Stepwise mutation of an antibody Fv against a WYL domain-containing protein

The target was a WYL domain-containing protein from an unclassified Streptomyces.

Target sequence: MIRTLRTARRSLRAALAAGRHMVSAAISAHHRLLVRLLAAADTGAVVRIRYQDQHGTVSVRDISPHTLRPTNAGDITVRAFDWRDGEDTTFRTDRIQLAA

Starting Fv, numbered sequentially along each chain: VH: DVQLQESGPSLVKPSQTLSLTCSVTGDSITRGLWSWIRKFPGNRLEYMGYVDAFGDTDYNPSLKSRISITRDTSKNQYYLDLNSVTTEDTATYYCANLQLFYWGQGTLVTVSA VL: DIVLTQSPATLSVTPGNSVSLSCRASQSVYKALHWYQQKSHESPRLLIKFISKLESGIPSRFSGSGSGTDFTLSINSVETEDFGMYFCQQGSDLTPTFGGGTKLEIK

A model of the two together, with the target as the first chain:
Amino acid sequence: MIRTLRTARRSLRAALAAGRHMVSAAISAHHRLLVRLLAAADTGAVVRIRYQDQHGTVSVRDISPHTLRPTNAGDITVRAFDWRDGEDTTFRTDRIQLAA
Amino acid sequence: DVQLQESGPSLVKPSQTLSLTCSVTGDSITRGLWSWIRKFPGNRLEYMGYVDAFGDTDYNPSLKSRISITRDTSKNQYYLDLNSVTTEDTATYYCANLQLFYWGQGTLVTVSA
Amino acid sequence: DIVLTQSPATLSVTPGNSVSLSCRASQSVYKALHWYQQKSHESPRLLIKFISKLESGIPSRFSGSGSGTDFTLSINSVETEDFGMYFCQQGSDLTPTFGGGTKLEIK
């Protein structure tokens, strides 16, 4: 019984640690994205992104960020020039991945 | 006023590595997608690859085993290395930023024994 | 890869006449279709960006039109300095591609 309880406790700790590592990696990737978008907005750099729209369609965009703003829901958006469409648009940063 | 200028050898022997430099003035290479493009004797243009504002690269799949694009931000230069060249790599090589529409003047590289 | 097909391959014209050059894409390139002029021994010169936006310093006799997959470069009243190669380029996906070009030559 004590061996069985120790094994169960060890398995739970391993699963929680794996979950924390996966959450930490996702936060780190999103943080690196935000840092790059902010740096690009400050310097006028062009960033290549993969963007998933509200329908799940993925596209590649070259963007020149202008500003980042929080929404009322706590998400962060970026207003940027979209080199595909030749106009400014707003992207949700939770739907962005860096393309390379 | 932005200028891109290619430099390097005009003649390279088969099986060697073709190495070119792009010198950029008037803008920072930390601000864009900096590409290499070549024009073959038949006027066909081929995109080769880029280095981005953060030093990450992407290559045309047809060249991926032979190409390397690197940069030196302190010199505001980026580089092309094309390994194992053949006479089919004879072309005019351009550095370019295709989003901002900057082009270098081009340099002819001939691959000949 | 997105294929850009330019036609005609060669266009002979007397100065003063007007011409149209075609670029057709194998799939939609949205608005990321650009036109360049290239003369012998020179780098490409941007004429028109995003289908129809005339680049600063380019004469107004140049214009662009089209949408999606079919695009046209028009030159109203061709001048002798206009002879050379014309390329379309798309920038809508990971790998930019170029048309095969149209050579504009004196008739």

All structures and binding outcomes described here came from computation, and none was measured.

Step 1. The predicted effect on binding of L:A32Y was strongly unfavorable (L: and H: mark the binder's light and heavy chains; unprefixed residues are the target's). L:Ala32, in CDR-L1, had rested against the target loop residue Arg84 and shared a main-chain hydrogen bond with it. The tyrosine variant could not be placed reliably on the target, perhaps because so close an approach left little room for a ring. The starting design remained the running best.

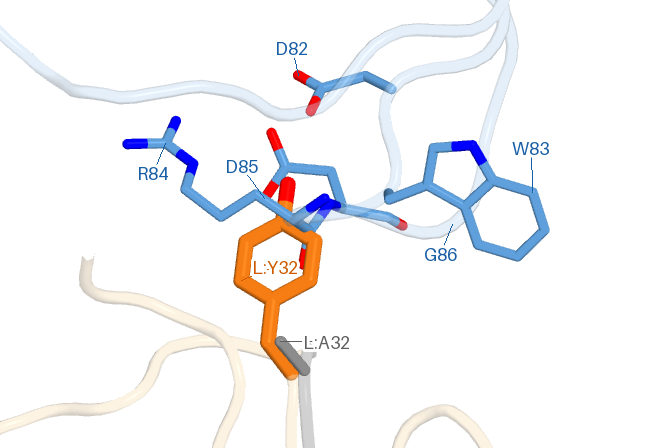
L:A32Y laid onto the earlier design's pose near Trp83, Arg84 and Asp85, with the old side chain gray, the new one orange and target residues blue. Here and below, any dashes link polar atoms that lie close in one sampled model; only those that persist from model to model count as bonds in the text.

Step 2. With H:Q99H, in CDR-H3, the binder was predicted to hold the target more firmly. The glutamine had hydrogen-bonded to Asp62 and lain against both it and Trp83. Histidine kept these contacts and also reached Val46, while H:Phe101 took over from H:Leu100 against Trp83. A flat ring that can donate a hydrogen bond plausibly suited a site where a carboxylate adjoins nonpolar side chains. This variant became the running best.

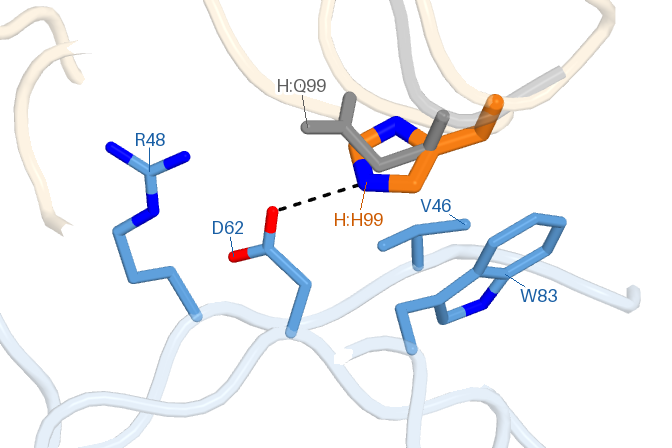
H:Q99H with Val46, Arg48, Asp62 and Trp83.

Step 3. Taken together, H:F54S, H:F101L and L:Y30F appeared in the model to disfavor binding. In CDR-H2, H:Ser54 hydrogen-bonded to the helix residue Arg36, against which the phenylalanine had lain. H:Leu101 only grazed Trp83, whereas L:Phe30 preserved the tyrosine's contact with Arg84. New interactions elsewhere, including a salt bridge from H:Asp52 to Arg36 and a hydrogen bond from H:Tyr50 to Arg48, apparently did not compensate. The loss of aromatic surface was a possible cause, and the set was discarded.

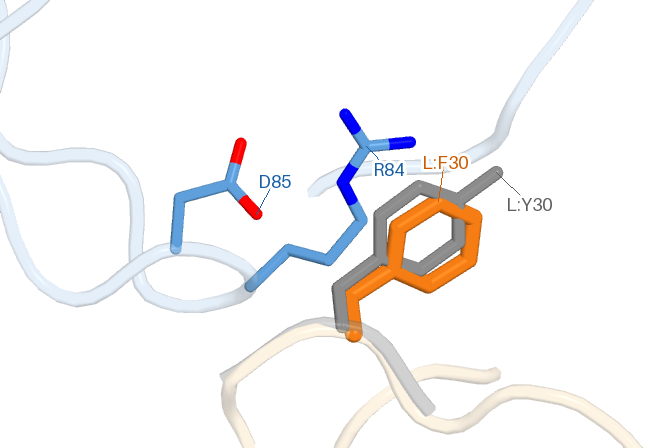
L:Y30F with Arg84 and Asp85.

Step 4. Swapped alone into the running best, H:F54S greatly impaired predicted binding. The serine again hydrogen-bonded to Arg36, and L:Leu94 gained contact with Arg48. An aromatic face can cover much of an arginine side chain, and an exposed hydrogen bond, competing with water, was probably a poor substitute. The contacts did not establish why this mutation cost more alone than within the preceding set. H:Phe54 was retained.

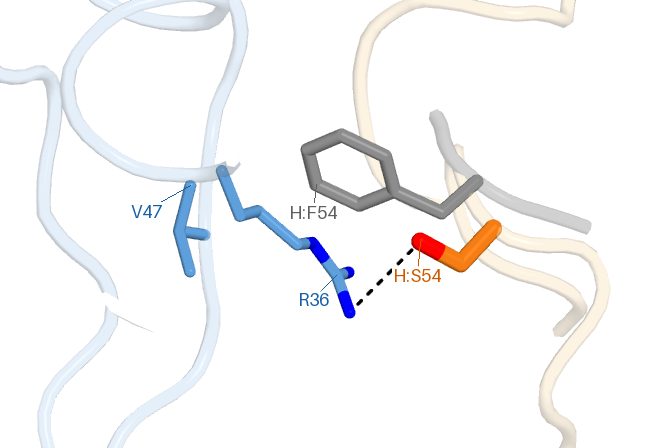
H:F54S with Arg36 and Val47.

Step 5. The computed effect of L:A32Y, now on the background containing H:His99, was unfavorable. The tyrosine hydrogen-bonded to Asp62 and lay against Asp62, Trp83 and Arg84, and H:Asp52 gained a salt bridge to Arg36. However, the alanine's main-chain bond to Arg84 disappeared, as did the bond from L:Lys53 to the Gly86 backbone and the contact of H:Leu33 with Val46. The ring seemed to fit only at the expense of existing interactions, and alanine stayed.

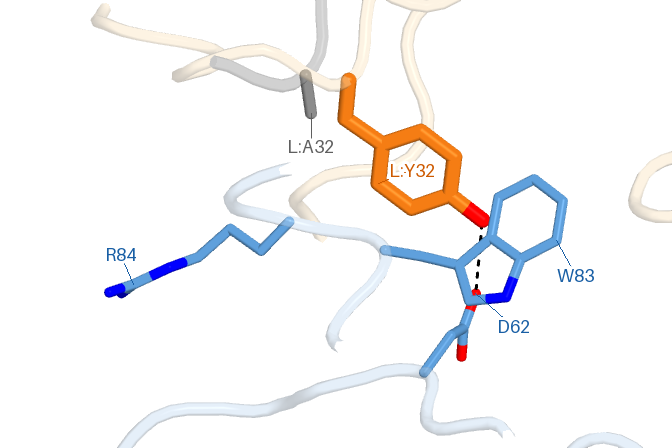
L:A32Y with Asp62, Trp83 and Arg84.

Step 6. With H:Y50F, L:S92E and L:L94G, the binder was expected to hold the target about as firmly as before. H:Phe50 met Arg48 as the tyrosine had. In CDR-L3, L:Glu92 settled against Arg84, which the serine had only brushed, and L:Gly94 lost the leucine's contact with Val60 but kept the backbone hydrogen bond to Arg48. H:Asp58 gained a salt bridge to Arg48. The mutations may have been individually minor or may have offset one another; none was carried forward.

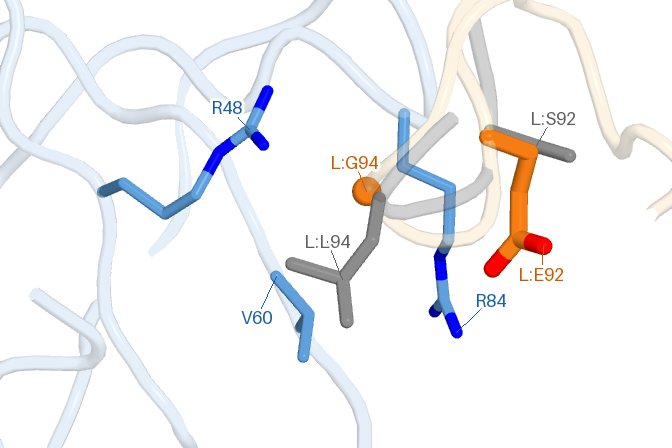
L:L94G and L:S92E with Arg48, Val60 and Arg84.

Step 7. As a pair, H:F101V and L:K31L appeared to disfavor modelled binding. H:Val101 made no lasting contact with the target, presumably being too short to reach Trp83 as the phenylalanine had. L:Leu31 still adjoined Asp85, but lacked the lysine's main-chain bond to Arg84 and offered no positive charge beside the aspartate. Either loss could have outweighed the new contacts of H:Asp58 with Arg48 and L:Phe50 with Asp85. The running best was unchanged.

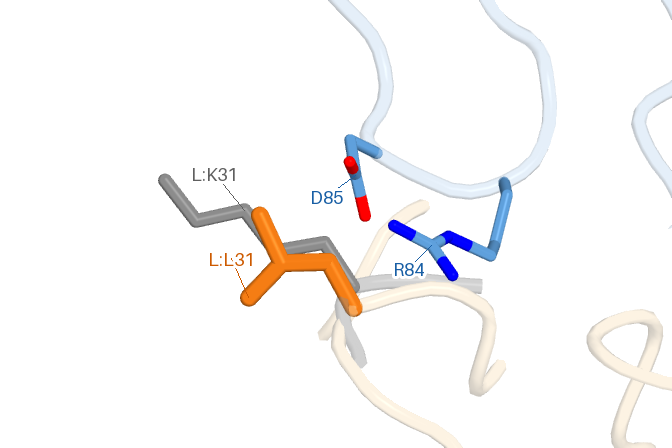
L:K31L with Arg84 and Asp85.

Step 8. Introduced into the running best, L:Y30N and L:K31G impaired predicted binding. L:Asn30 still touched Arg84, though with a smaller side chain, and L:Gly31 kept the main-chain bond to Arg84 while giving up the contact with Asp85. In the heavy chain, H:His99 lost Val46 and H:Phe101 lost Trp83. This suggested that the CDR-L1 side chains helped to seat the wider interface. Neither mutation was kept.

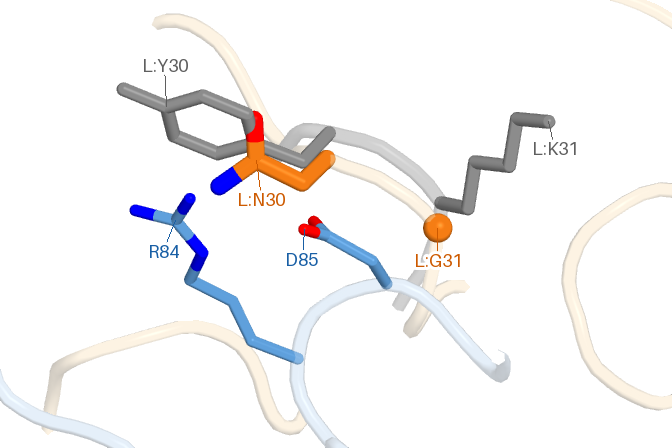
L:K31G and L:Y30N with Arg84 and Asp85.

Step 9. The combined effect of H:F54M, L:Y30P and L:S92T on binding was computed to be strongly unfavorable. H:Met54 maintained contact with Arg36, and L:Thr92 was as peripheral as the serine. L:Pro30 only skimmed Arg84 and Asp85, and the neighboring L:Lys31 lost its main-chain bond to Arg84. Proline may have distorted CDR-L1, although the loss of the ring beside Arg36 could also have contributed. The set was rejected.

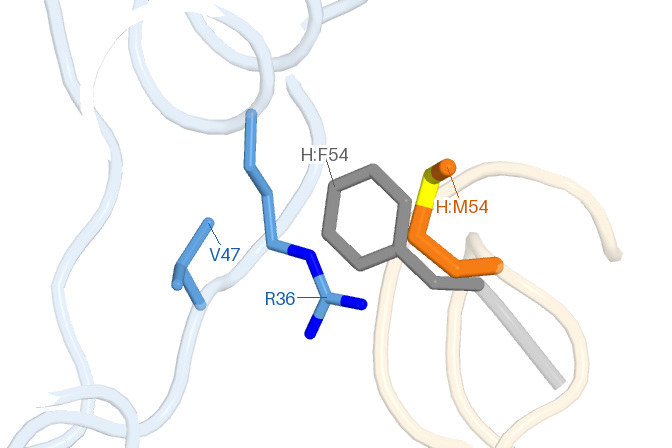
H:F54M with Arg36 and Val47.

Step 10. With H:R31N, H:L33R and L:L94F, the binder held the target more firmly in the prediction. In CDR-H1, H:Arg33 formed a salt bridge with the strand residue Asp62, where the leucine had offered only nonpolar contact with Val46. This also brought it near the like charge of Arg48, which gained H:Asp58 as a salt-bridge partner. H:Asn31 lost the arginine's hydrogen bond to the Thr43 backbone, L:Phe94 retained neither the bond to Arg48 nor the contact with Val60, and H:His99 lay less closely against Asp62. The new charge pairs offered a plausible explanation, but no mutation was tested separately. All three entered the running best.

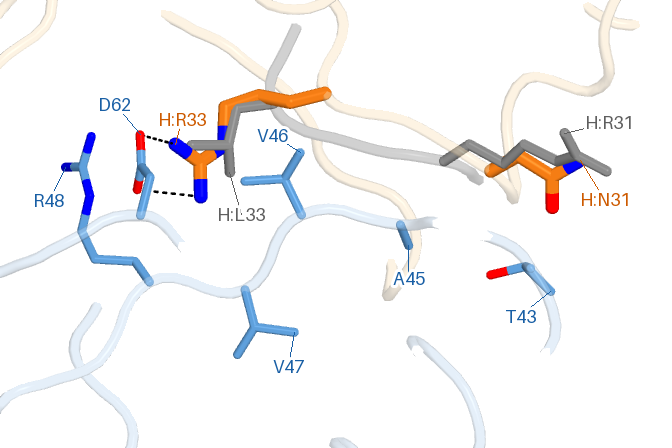
H:L33R and H:R31N with Thr43, Val46, Arg48 and Asp62.

Step 11. Taken together, H:L100P and L:T95P appeared to favor predicted binding. Neither original residue had engaged the target consistently; afterwards, H:Pro100 just grazed Trp83 and L:Pro95 remained out of contact. The contacts therefore did not explain the gain. Proline restricts backbone motion and might have steadied CDR-H3, CDR-L3 or both. The two mutations were carried forward.

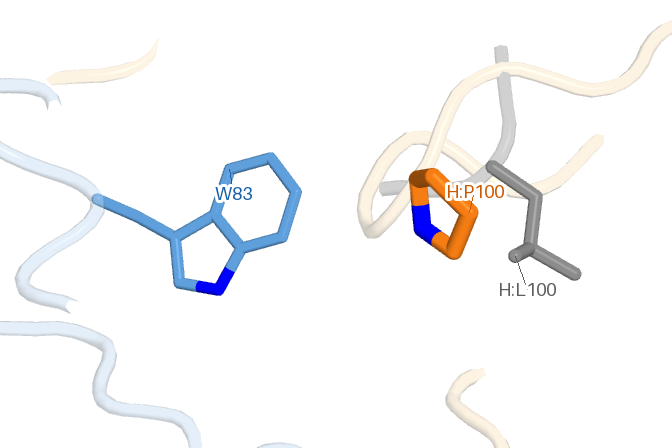
H:L100P with Trp83.

Step 12. Swapped into the running best, H:D56A did not appreciably alter modelled binding. Alanine abolished the CDR-H2 salt bridge to Arg36 and made no persistent contact of its own, and H:Phe54 lost a contact with Val47. The charge pair evidently added little, perhaps because solvent screened it, in contrast to the ring that met the same arginine. The running best kept its aspartate.

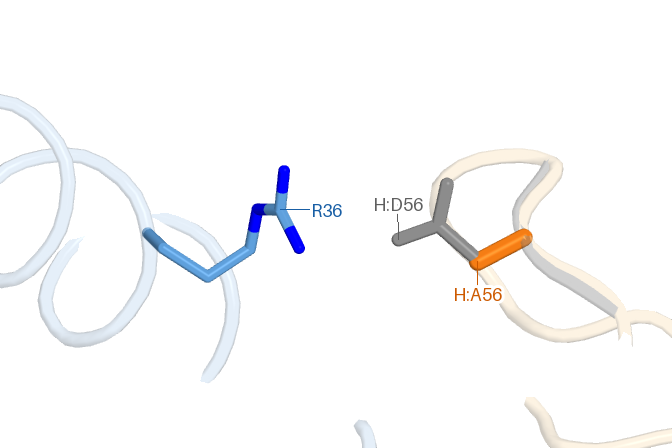
H:D56A with Arg36.

Step 13. The predicted effect of L:F50S on binding was strongly unfavorable. L:Phe50, in CDR-L2, had lain against Phe81, Trp83 and Gly86, and the serine variant yielded no dependable binding arrangement. Aromatic side chains beside a glycine present a surface well suited to a flat nonpolar ring, which a small polar residue would probably leave uncovered. The mutation was discarded.

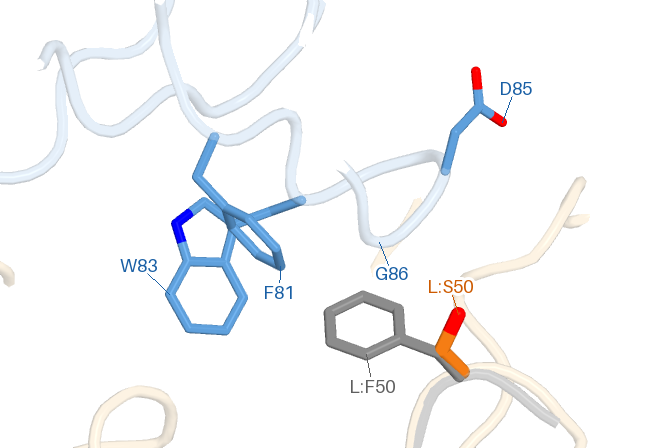
L:F50S laid onto the earlier design's pose near Phe81, Trp83 and Gly86.

Step 14. With H:H99F, the binder was predicted to hold the target about equally firmly. Phenylalanine gave up the histidine's hydrogen bond to Asp62 but lay against Val46, Asp62 and Trp83. With H:Arg33 now paired to the aspartate, a ring that filled the site may have mattered more than the hydrogen bond. Histidine remained in the running best.

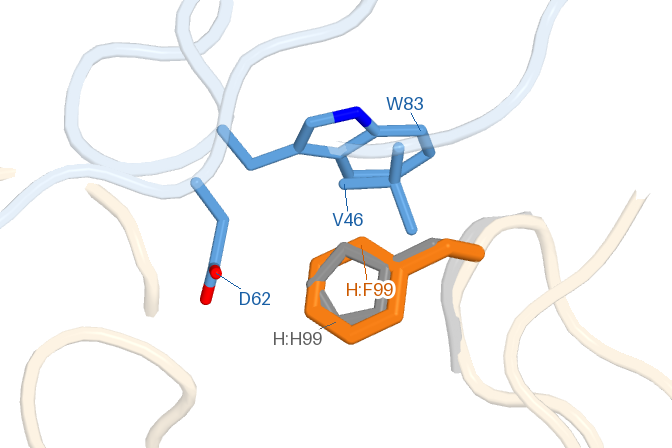
H:H99F with Val46, Asp62 and Trp83.

Step 15. In combination, H:D58G, L:Y30F and L:F50A appeared strongly to disfavor computed binding. The variant had no reliable placement, so its contacts could not be assessed. The mutations removed the acidic partner of Arg48, the hydroxyl of the tyrosine beside Arg84 and the ring covering Phe81, Trp83 and Gly86. Given step 13, the last was a likely contributor, although the shares could not be separated. None was retained.

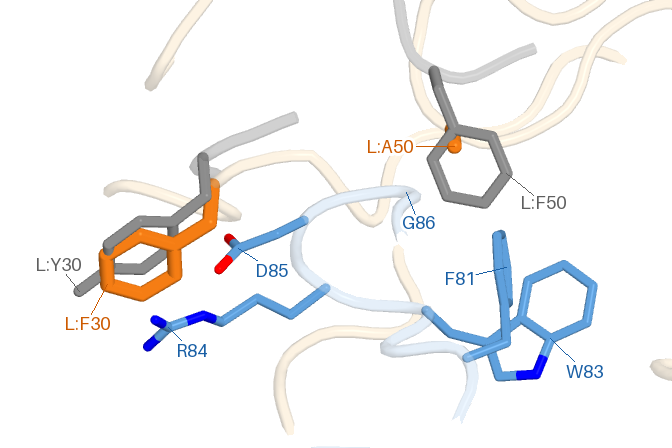
L:F50A and L:Y30F with Phe81, Trp83, Arg84 and Gly86.

Step 16. Placed in the running best, H:P100S left predicted binding essentially unaltered. Serine lost the proline's marginal contact with Trp83, and H:Arg33 lost a contact with Val46. Proline itself thus seemed unnecessary here, and the gain in step 11 may have come from removing the leucine or from L:Pro95. The serine was not adopted.

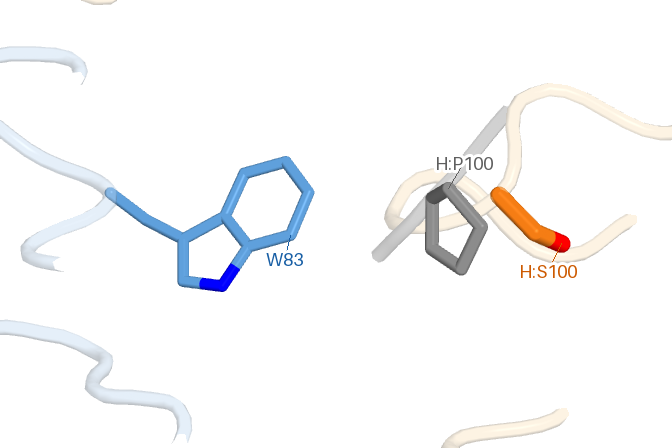
H:P100S with Trp83.

Step 17. The modelled effect of L:F50L on binding was unfavorable. Leucine reached Phe81, Trp83 and Gly86, as phenylalanine had, but L:Ala32 no longer rested against Arg84. The penalty was smaller than with serine, suggesting that nonpolar bulk did part of the job while an aromatic ring fitted better. L:Phe50 was kept.

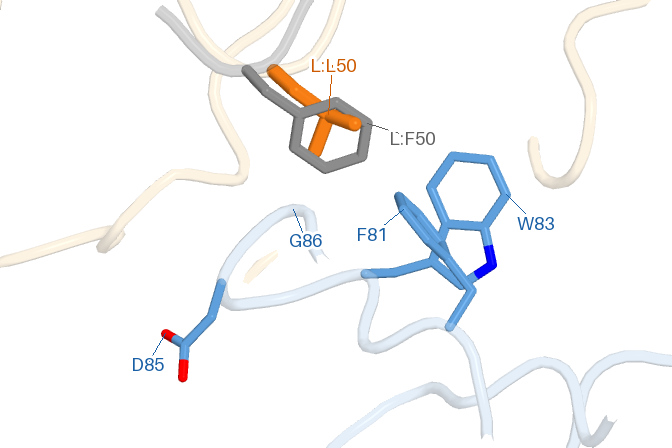
L:F50L with Phe81, Trp83 and Gly86.

The best design overall was that of step 11, carrying H:R31N, H:L33R, H:Q99H, H:L100P, L:L94F and L:T95P. It was predicted to bind far better than the starting Fv, and its interface was modelled with confidence. In this final model, H:Asn31 rested against Thr43 and L:Phe94 against Arg48.

Final Fv: VH: DVQLQESGPSLVKPSQTLSLTCSVTGDSITNGRWSWIRKFPGNRLEYMGYVDAFGDTDYNPSLKSRISITRDTSKNQYYLDLNSVTTEDTATYYCANLHPFYWGQGTLVTVSA VL: DIVLTQSPATLSVTPGNSVSLSCRASQSVYKALHWYQQKSHESPRLLIKFISKLESGIPSRFSGSGSGTDFTLSINSVETEDFGMYFCQQGSDFPPTFGGGTKLEIK

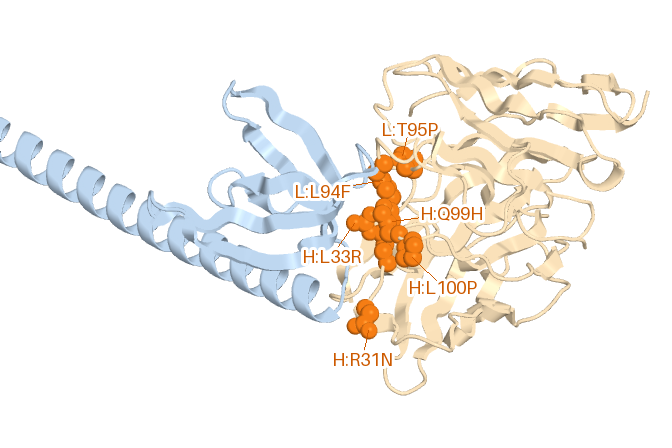
The whole final complex, with the target pale blue, the binder pale orange and side chains that differ from the start as orange spheres.

Overall, the predictions favored aromatic rings at separate sites on this target: L:Phe50 over Phe81, Trp83 and Gly86, and H:Phe54 against Arg36, Ala40 and Val47. Serine at either position carried a large predicted cost. Between Val46, Asp62 and Trp83, they favored histidine over glutamine at H:99, with phenylalanine comparable once H:Arg33 was present. Along the Arg84 loop, they favored a small residue at L:32 and intact main-chain hydrogen bonds from L:31 and L:32. L:Tyr30, L:Lys31 and H:Phe101 also seemed worth preserving, although they were changed only in combinations.

The favored design paired H:Arg33 with Asp62 and H:Asp58 with Arg48, though neither pair was tested in isolation, whereas the salt bridge from H:Asp56 to Arg36 appeared dispensable. The predictions argued against crowding the Arg84 loop, shrinking the aromatic side chains, or trading a well-seated ring for an extra hydrogen bond.